# A nanobody against an Arenibacter peptide methionine sulfoxide reductase

The binder covers a patch of strands and loops on peptide methionine sulfoxide reductase from Arenibacter, with a short stretch of helix at one edge. The patch mixes hydrophobic and charged side chains and includes the target's C-terminal segment.

Target sequence, possibly one domain of the protein: MEAFLKKLQLLPVGYTRVIFNHKVYGLTRSNFNKGKSFKVYAQELGGNNFISFNYYTIHGKGALKPCEMPLQKVTYFIENIIIQGTVL

Starting nanobody: QVQLQESGGGLVQAGGSLRLSCAASGSTSRILAMDWDRQAPGKQRELVATIESGGRTYYADSVKGRFTISRDNAKNTVYLQMNSLKPEDTAVYYCNALVILNRIFSTEYWGQGTQVTVSS

Modelled complex:
Amino acid sequence: MEAFLKKLQLLPVGYTRVIFNHKVYGLTRSNFNKGKSFKVYAQELGGNNFISFNYYTIHGKGALKPCEMPLQKVTYFIENIIIQGTVL
Amino acid sequence: QVQLQESGGGLVQAGGSLRLSCAASGSTSRILAMDWDRQAPGKQRELVATIESGGRTYYADSVKGRFTISRDNAKNTVYLQMNSLKPEDTAVYYCNALVILNRIFSTEYWGQGTQVTVSS
């Protein structure tokens, strides 16, 4: 889960475009609970696939909660997206 | 480096049509997708349409059936045909290119925008 958390840290709050399996996804990260928790929703542009999950922090411990989809679907997606950023 | 130049904006009556163009130059080989976004005064920028390098398209619900995105690969130019225009389509329209940098990162390049004004 270390790779998953490292990728999560790169996601901006708000809307961004990411790439998964050579397809563009519109991804939104929304903070709640005073920034201790957040929701991620990603929709394949031009297709029907999507990713939806919450990430909760309780007593300094994180919990990943997929929204009616397998845990591995969410972790594989996040670990393999190409995220907007700067090289180096 | 990718440079984008929009053109084709202007003033048009409601029900009318406009065609926007976005010419891409520079290092265009790694462009995965090109988008049209728009921003009305006091509102957030919103995605209007996307065309991927493989030809797949996407449209926001607010423009489906009225707008068409297309590409001329020989000219590295993307078009937005806007039909049945409404006053609520009034905005600055921006061209965007999504470029893969490496296995971890991508980046976006933006044009300067072109104003579209639809009068009632």
């Amino acid at each position: 889960m270390e790779a998953f958390l490292k990728k999560l840290q790169l996601l901006p709050v708000g809307y961004t475009r990411v790439i998964f399996n050579h397809k563009v996804y519109g991804l939104t990260r929304s903070n709640f609970n005073k920034g201790k928790s957040f929701k991620v929703y990603a929709q394949e542009l031009g297709g029907n696939n999507f990713i939806s999950f919450n990430y909760y922090t309780i007593h300094g411990k994180g919990a990943l909660k997929p929204c009616e989809m397998p845990l591995q679907k969410v972790t594989y997606f996040i670990e393999n997206i190409i995220i907007q950023g700067t090289v180096l | 480096q990718v440079q984008l130049q929009e053109s084709g904006g202007g003033l048009v009556q409601a029900g009318g049509s406009l065609r926007l163009s976005c010419a891409a130059s520079g290092s265009t080989s790694r462009i995965l997708a090109m988008d049209w976004d728009r921003q009305a005064p006091g509102k957030q920028r919103e995605l209007v349409a996307t065309i991927e390098s493989g030809g797949r398209t996407y449209y926001a619900d607010s423009v489906k059936g009225r707008f068409t995105i297309s590409r001329d690969n020989a000219k590295n130019t993307v078009y937005l045909q806007m039909n049945s225009l409404k006053p609520e389509d009034t905005a600055v329209y921006y061209c965007n290119a999504l470029v893969i940098l490496n296995r971890i990162f991508s980046t976006e390049y933006w044009g300067q925008g072109t104003q579209v004004t639809v009068s009632s």

Residues are numbered sequentially along each chain, without antibody-specific numbering. All structures and binding outcomes here are computed, and none comes from an experiment. Each candidate is built on, and compared with, the best design so far, called the template. Substitutions are always in the binder.

## Candidate 1: Ile100→Val and Ser106→Ile

After Ile100→Val and Ser106→Ile, the binder is predicted to bind far more loosely. In the template's CDR3, Ile100 rests against target Ile19, and Ser106 makes backbone hydrogen bonds with target Ile83 and Gly85. The candidate has no reliable pose. Valine shortens a hydrophobic contact and isoleucine may crowd the paired backbones, but the effects cannot be separated.

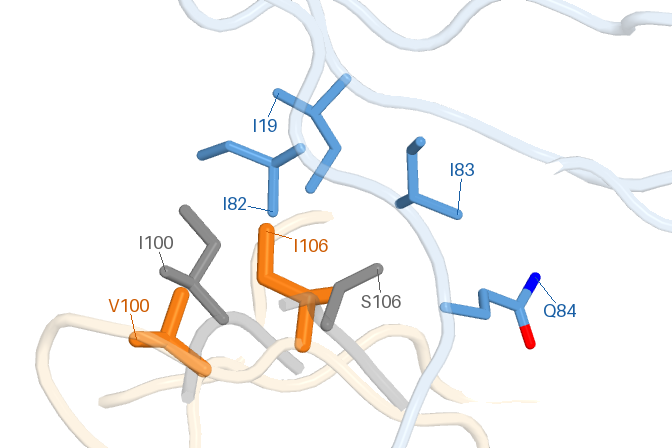
Ser106→Ile and Ile100→Val laid onto the template's pose near target Ile19 and Ile83, with old side chains gray, new ones orange and target residues blue. These views use one predicted model apiece and draw its polar contacts as dashes; the text counts only contacts that most of the models share.

## Candidate 2: Arg56→Val, Arg103→Gln and Ile104→Val

With Arg56→Val, Arg103→Gln and Ile104→Val, predicted binding is much weaker. Arg56 in CDR2 forms a salt bridge with target Glu44 and a hydrogen bond to the Leu45 backbone, though it lies near the like-charged Lys23. In CDR3, Arg103 only grazes target Ile82, while Ile104 pairs its backbone with Ile83. No dependable pose emerges, so the cause stays open.

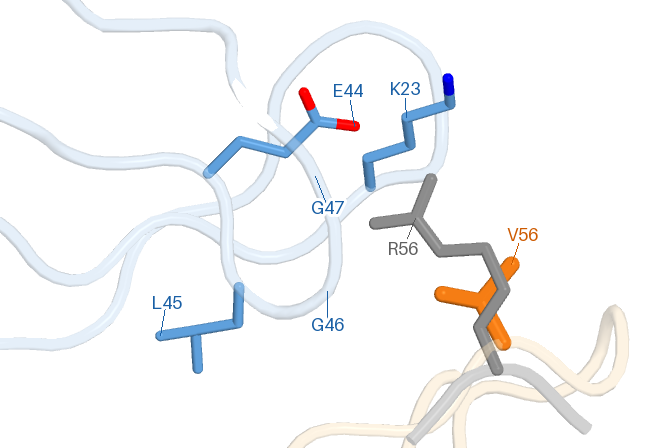
Arg56→Val near target Lys23, Glu44 and Leu45.

## Candidate 3: Leu32→His and Leu98→Phe

The variant with Leu32→His and Leu98→Phe is modelled as a severely compromised binder. Leu32 in CDR1 and Leu98 in CDR3 both lie against target Ile19 and Val24, and Leu98 also reaches Gln84. The candidate cannot be placed with confidence. Histidine's polarity or phenylalanine's bulk could disturb this shared hydrophobic cluster.

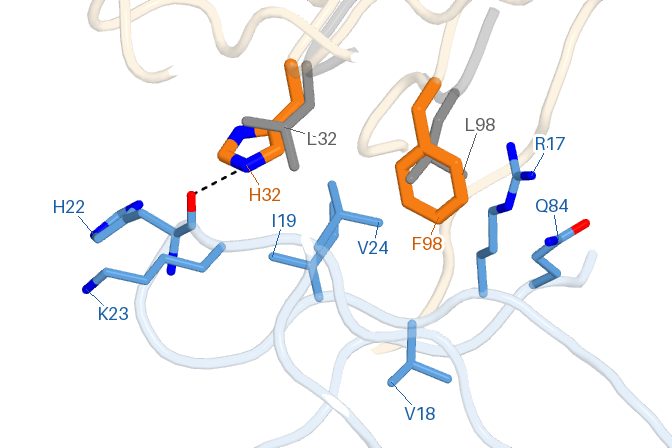
Leu98→Phe and Leu32→His around target Ile19, Val24 and Gln84.

## Candidate 4: Arg56→Leu, Ile100→Tyr and Ser106→Leu

Computationally, the binder carrying Arg56→Leu, Ile100→Tyr and Ser106→Leu compares very unfavorably with the template. Leucine cannot supply Arg56's salt bridge, and larger side chains arrive beside target Ile19 and the paired backbones. The pose is again uncertain. Like candidate 1, this one enlarges Ser106, which suggests limited room there without isolating it.

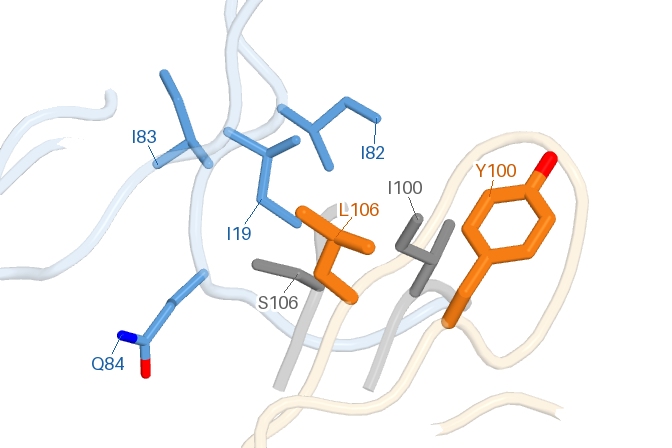
Ser106→Leu and Ile100→Tyr laid onto the template's pose near target Ile19, Ile82, Ile83 and Gln84.

## Candidate 5: Leu32→Phe, Arg56→Thr and Thr57→Ile

After Leu32→Phe, Arg56→Thr and Thr57→Ile, the binder is predicted to bind tighter. Phe32 keeps leucine's contacts with target Ile19 and Val24 and extends to His22 and Lys23. Thr56 gives up the Glu44 salt bridge but hydrogen-bonds to Lys23, where arginine placed a like charge. Its CDR2 neighbor at 57 only brushes target Gly46, before and after. Elsewhere, binder Glu52 gains contact with Lys23, and binder Phe105 with Ile83.

Broader packing and relief of repulsion are both plausible contributors. All three substitutions enter the template.

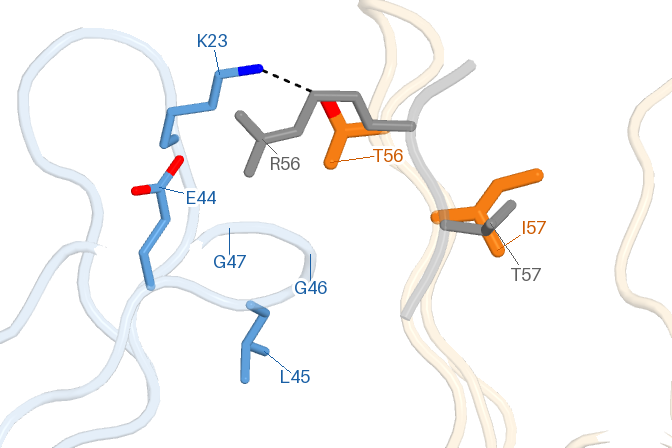
Arg56→Thr and Thr57→Ile near target Lys23, Glu44 and Gly46.

## Candidate 6: Tyr58→Phe

With Tyr58→Phe, predicted binding is about as strong as the template's. This CDR2 ring still lies on target Leu45 and now also meets Gly46, while binder Phe105 loses its Ile83 contact. The hydroxyl appears dispensable, and the template keeps tyrosine.

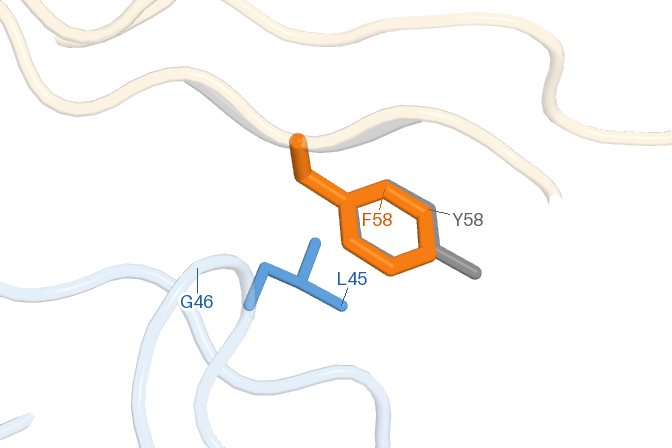
Tyr58→Phe beside target Leu45 and Gly46.

## Candidate 7: Phe32→Tyr and Glu52→Phe

The variant with Phe32→Tyr and Glu52→Phe is predicted to be a much poorer binder. Phe32 and CDR2's Glu52 both contact target Lys23 and Val24, and Glu52 hydrogen-bonds to the Val24 backbone. No convincing pose is found. An added hydroxyl and a second ring may overfill this corner.

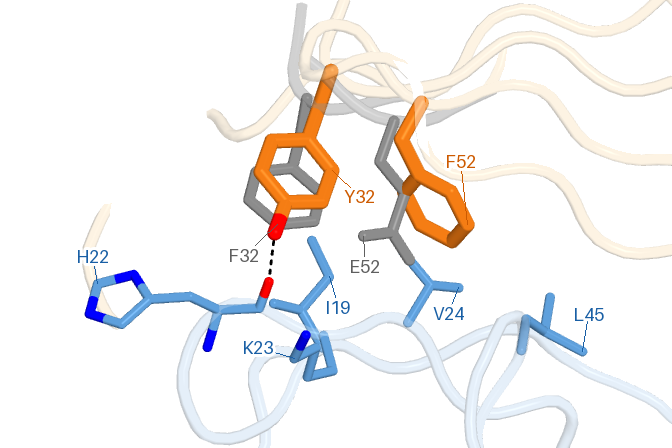
Phe32→Tyr and Glu52→Phe around target Ile19, His22, Lys23 and Val24.

## Candidate 8: Phe105→Pro

Computationally, the binder carrying Phe105→Pro fares far worse. Phe105 in CDR3 spans target Leu10, Ile83, Gly85 and Val87, and with proline the pose becomes unreliable. Proline removes the ring and constrains the chain between residues 104 and 106, so packing and backbone pairing may both suffer.

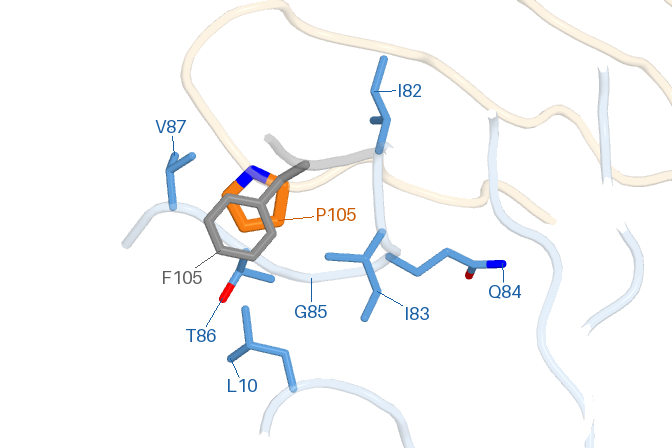
Phe105→Pro laid onto the template's pose near target Leu10, Ile83, Gly85 and Val87.

## Candidate 9: Phe32→Asn and Arg103→Gln

After Phe32→Asn and Arg103→Gln, the binder is expected to bind more loosely. Asn32 keeps target Ile19 but loses His22, Lys23 and Val24, and binder Phe105 slips off Ile83. Gln103 skims target Ile81 and Ile82 just as arginine does. The contacts point toward position 32, where a small polar residue covers less surface.

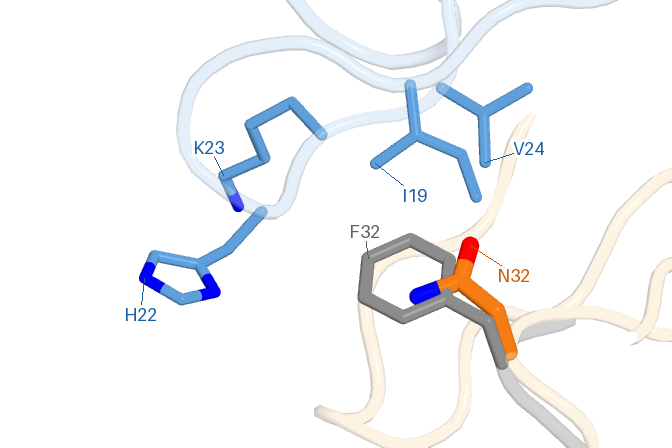
Phe32→Asn beside target Ile19, His22, Lys23 and Val24.

## Candidate 10: Glu52→Thr and Ser53→Arg

With Glu52→Thr and Ser53→Arg, predicted binding is stronger. Thr52 loses glutamate's packing on target Lys23 and its hydrogen bond to the Val24 backbone, retaining only a faint touch on Val24. Position 53, also in CDR2, has no consistent target contact either way.

The contacts do not explain the gain. Removing a partly buried charge might help, but that is conjecture. Both substitutions join the template.

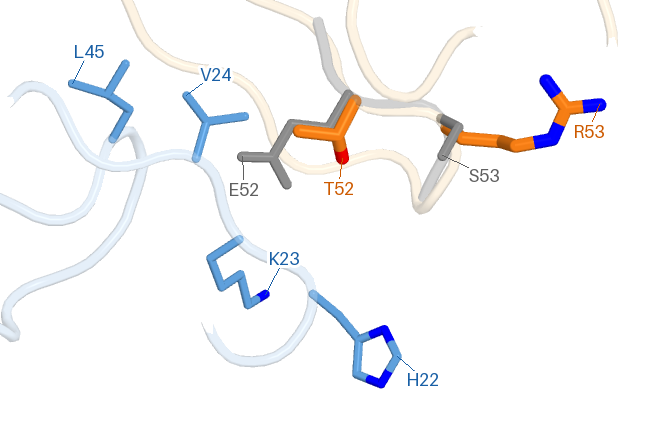
Glu52→Thr and Ser53→Arg near target His22, Lys23, Val24 and Leu45.

## Candidate 11: Thr52→His and Tyr58→Trp

The variant with Thr52→His and Tyr58→Trp is modelled as a weaker binder. His52 presses more fully on target Val24, Trp58 adds Gly46 to its Leu45 contact, and binder Thr50 now meets Leu45. These added contacts do not account for the loss, although the larger rings may fit with some strain.

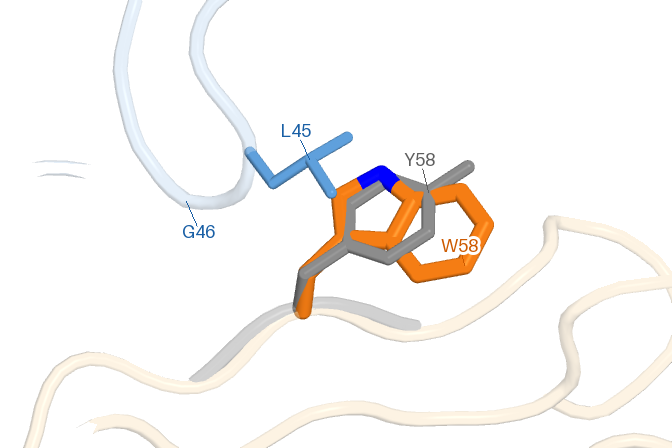
Tyr58→Trp beside target Leu45 and Gly46.

## Candidate 12: Phe32→Leu and Tyr58→Glu

Computationally, the binder carrying Phe32→Leu and Tyr58→Glu falls far below the template. It has no trustworthy pose. Leucine gives up the ring that reaches target His22 and Lys23, and glutamate brings a charge to hydrophobic Leu45. Because the starting design holds a pose with Leu32, Glu58 is the likelier cause, though the backgrounds differ.

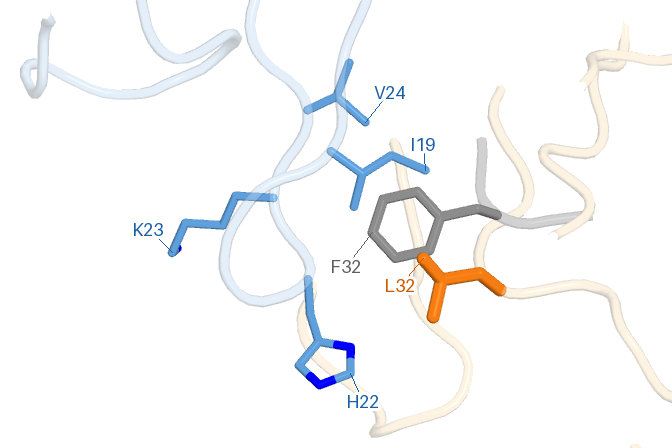
Phe32→Leu beside target Ile19, His22, Lys23 and Val24.

## Candidate 13: Arg103→Ser

After Arg103→Ser, the binder is predicted to bind about as before. Either residue makes only glancing contact with target Ile82, so arginine's length and charge seem to contribute little here. The template is unchanged.

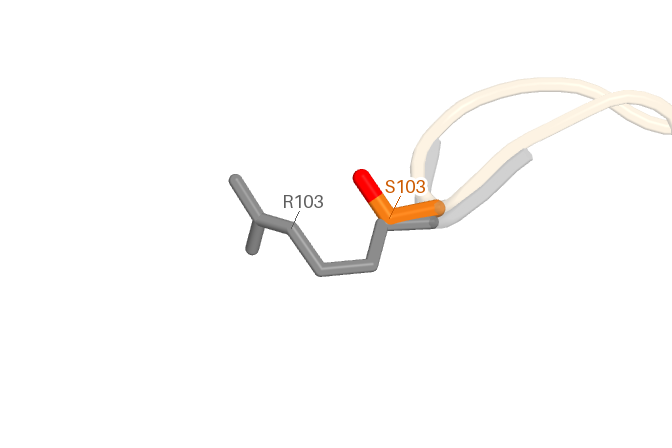
Arg103→Ser, with no target residue close enough to be drawn.

## Candidate 14: Ile100→Thr and Phe105→Ser

With Ile100→Thr and Phe105→Ser, predicted binding is much weaker. Ile100 bridges target Ile19 and Ile82, whereas threonine scarcely reaches Ile19. Ser105 loses target Leu10 and only skims Ile82, Ile83, Gly85 and Val87. A new hydrogen bond from binder Ser106 to the target Gln84 backbone apparently cannot offset the lost hydrophobic packing.

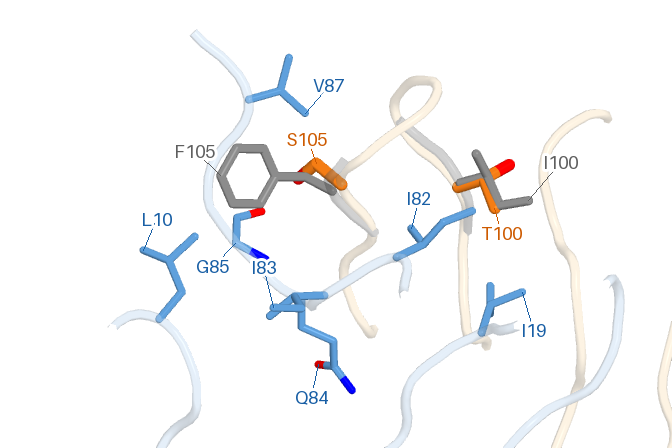
Phe105→Ser and Ile100→Thr near target Leu10, Ile19, Ile82 and Val87.

## Candidate 15: Phe105→Gln

The Phe105→Gln variant is predicted to be a compromised binder. Glutamine lies loosely along the target's C-terminal segment and misses Leu10, while binder Ile100 loses contact with target Ile82. This single substitution supports the inference that position 105 needs a large hydrophobic side chain, which may also steady the rest of CDR3.

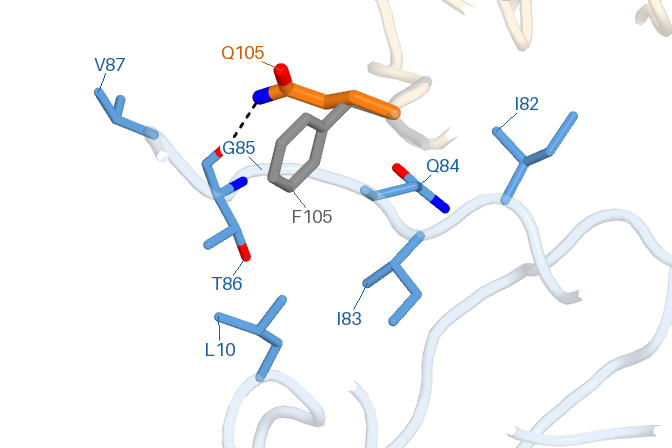
Phe105→Gln near target Leu10, Ile83, Gly85 and Val87.

## Candidate 16: Phe32→Asn, Thr52→Glu and Asn102→Ser

Computationally, the binder carrying Phe32→Asn, Thr52→Glu and Asn102→Ser compares very poorly with the template. It removes the ring over target Ile19 and Val24, restores a charge beside Val24, and shortens a CDR3 residue that lightly touches Ile82 and Val87. No credible pose results. Asn32 and Glu52 each appear in the less favored design of an earlier comparison, so their costs may add.

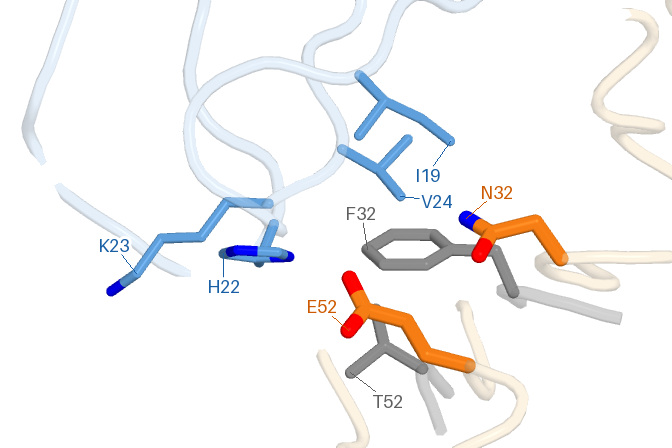
Phe32→Asn and Thr52→Glu around target Ile19, His22, Lys23 and Val24.

## Candidate 17: Ile100→Phe and Thr107→Ser

After Ile100→Phe and Thr107→Ser, the binder is predicted to bind more loosely. Phe100 meets the same target residues as isoleucine, Ile19 and Ile82. Position 107 in CDR3 stays marginally in touch with target Gln84 and Gly85. The contacts leave the decline unexplained, though a flat ring may fit less well or threonine may better support the extended backbone.

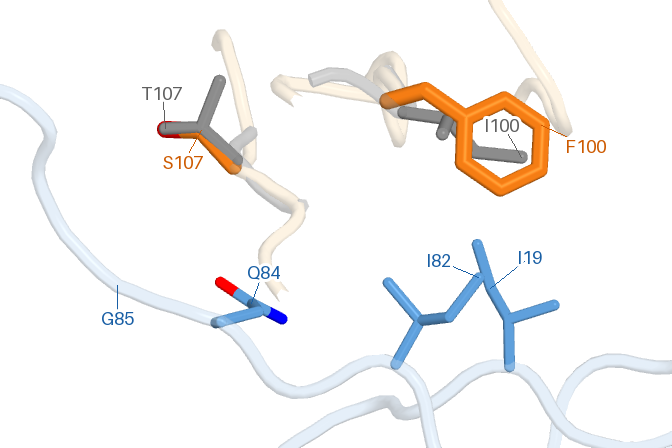
Ile100→Phe and Thr107→Ser near target Ile19, Ile82, Gln84 and Gly85.

## Candidate 18: Glu108→Ser

With Glu108→Ser, predicted binding is stronger. Glu108 in CDR3 forms a salt bridge with target Arg17 and both packs against and hydrogen-bonds to Gln84. Serine keeps only a hydrogen bond to Gln84.

Binder Asp35 and Asp37 already pair with Arg17, so another carboxylate may cost more in repulsion and lost hydration than it returns. Ser108 enters the template.

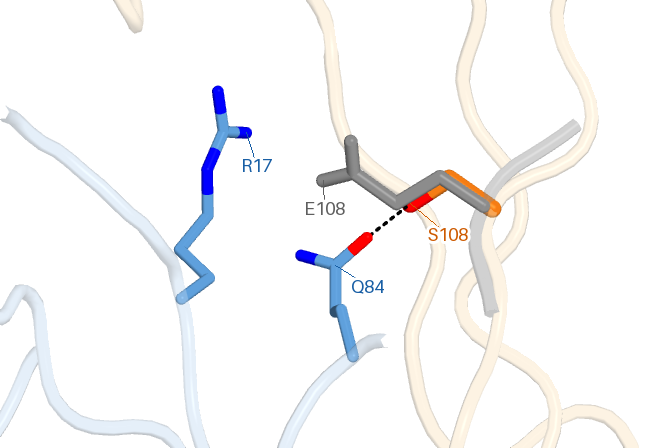
Glu108→Ser beside target Arg17 and Gln84.

## Candidate 19: Arg103→Ser

On the Ser108 template, the Arg103→Ser variant is modelled as an equivalent binder. Both side chains sit at the fringe of target Ile81 and Ile82, consistent with the tolerance seen in candidate 13. Arginine stays.

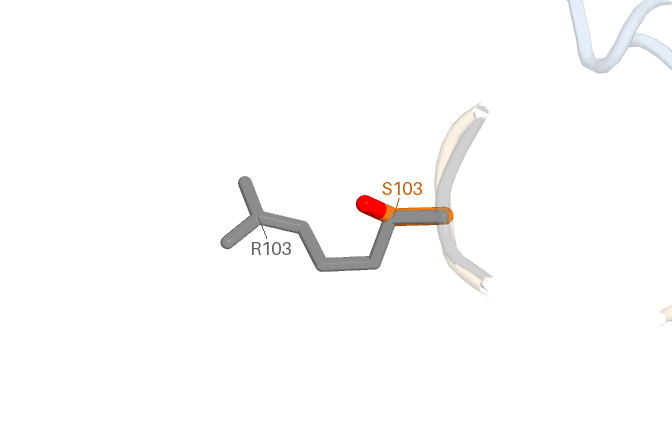
Arg103→Ser, shown without target residues because none is close enough.

## The resulting design

The best design overall is candidate 18, which carries Leu32→Phe, Glu52→Thr, Ser53→Arg, Arg56→Thr, Thr57→Ile and Glu108→Ser. It is predicted to bind far better than the starting nanobody, with a confidently modelled interface.

Final sequence: QVQLQESGGGLVQAGGSLRLSCAASGSTSRIFAMDWDRQAPGKQRELVATITRGGTIYYADSVKGRFTISRDNAKNTVYLQMNSLKPEDTAVYYCNALVILNRIFSTSYWGQGTQVTVSS

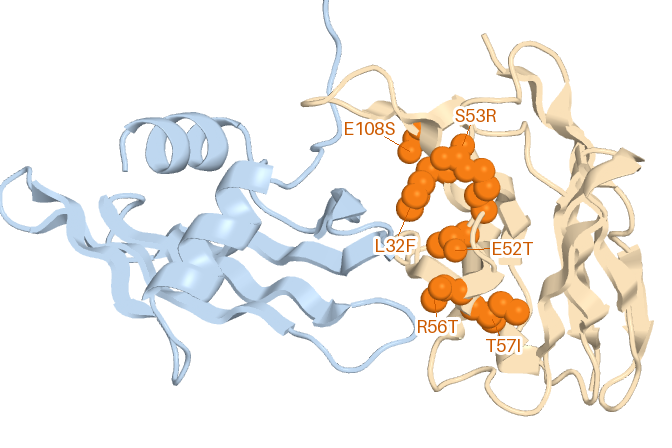
The whole final complex, with the target pale blue, the binder pale orange and side chains that differ from the start as orange spheres.

## What this target wants from a binder

The predictions favor hydrophobic cover over target Ile19 and Val24, supplied by binder Phe32, Leu98 and Ile100. They also favor a tyrosine or phenylalanine at 58 against target Leu45. Along the target's C-terminal segment, the favored designs keep binder Ile104 and a small Ser106 paired to the backbone, with Phe105 between them reaching target Leu10.

Among polar contacts, the best model retains binder Asp35 and Asp37 on target Arg17, though neither is varied here. It uses small hydroxyl residues elsewhere: Thr56 for target Lys23, Ser108 for Gln84, and Thr52 beside Val24. Binder position 103 tolerates serine as readily as arginine.

The predictions disfavor proline or polar residues at 105 and glutamate at 108. Less certainly, because these changes come in combination, they disfavor polar residues at 32 and 100, rings at 52 and 100, charge at 58, and bulk at 106.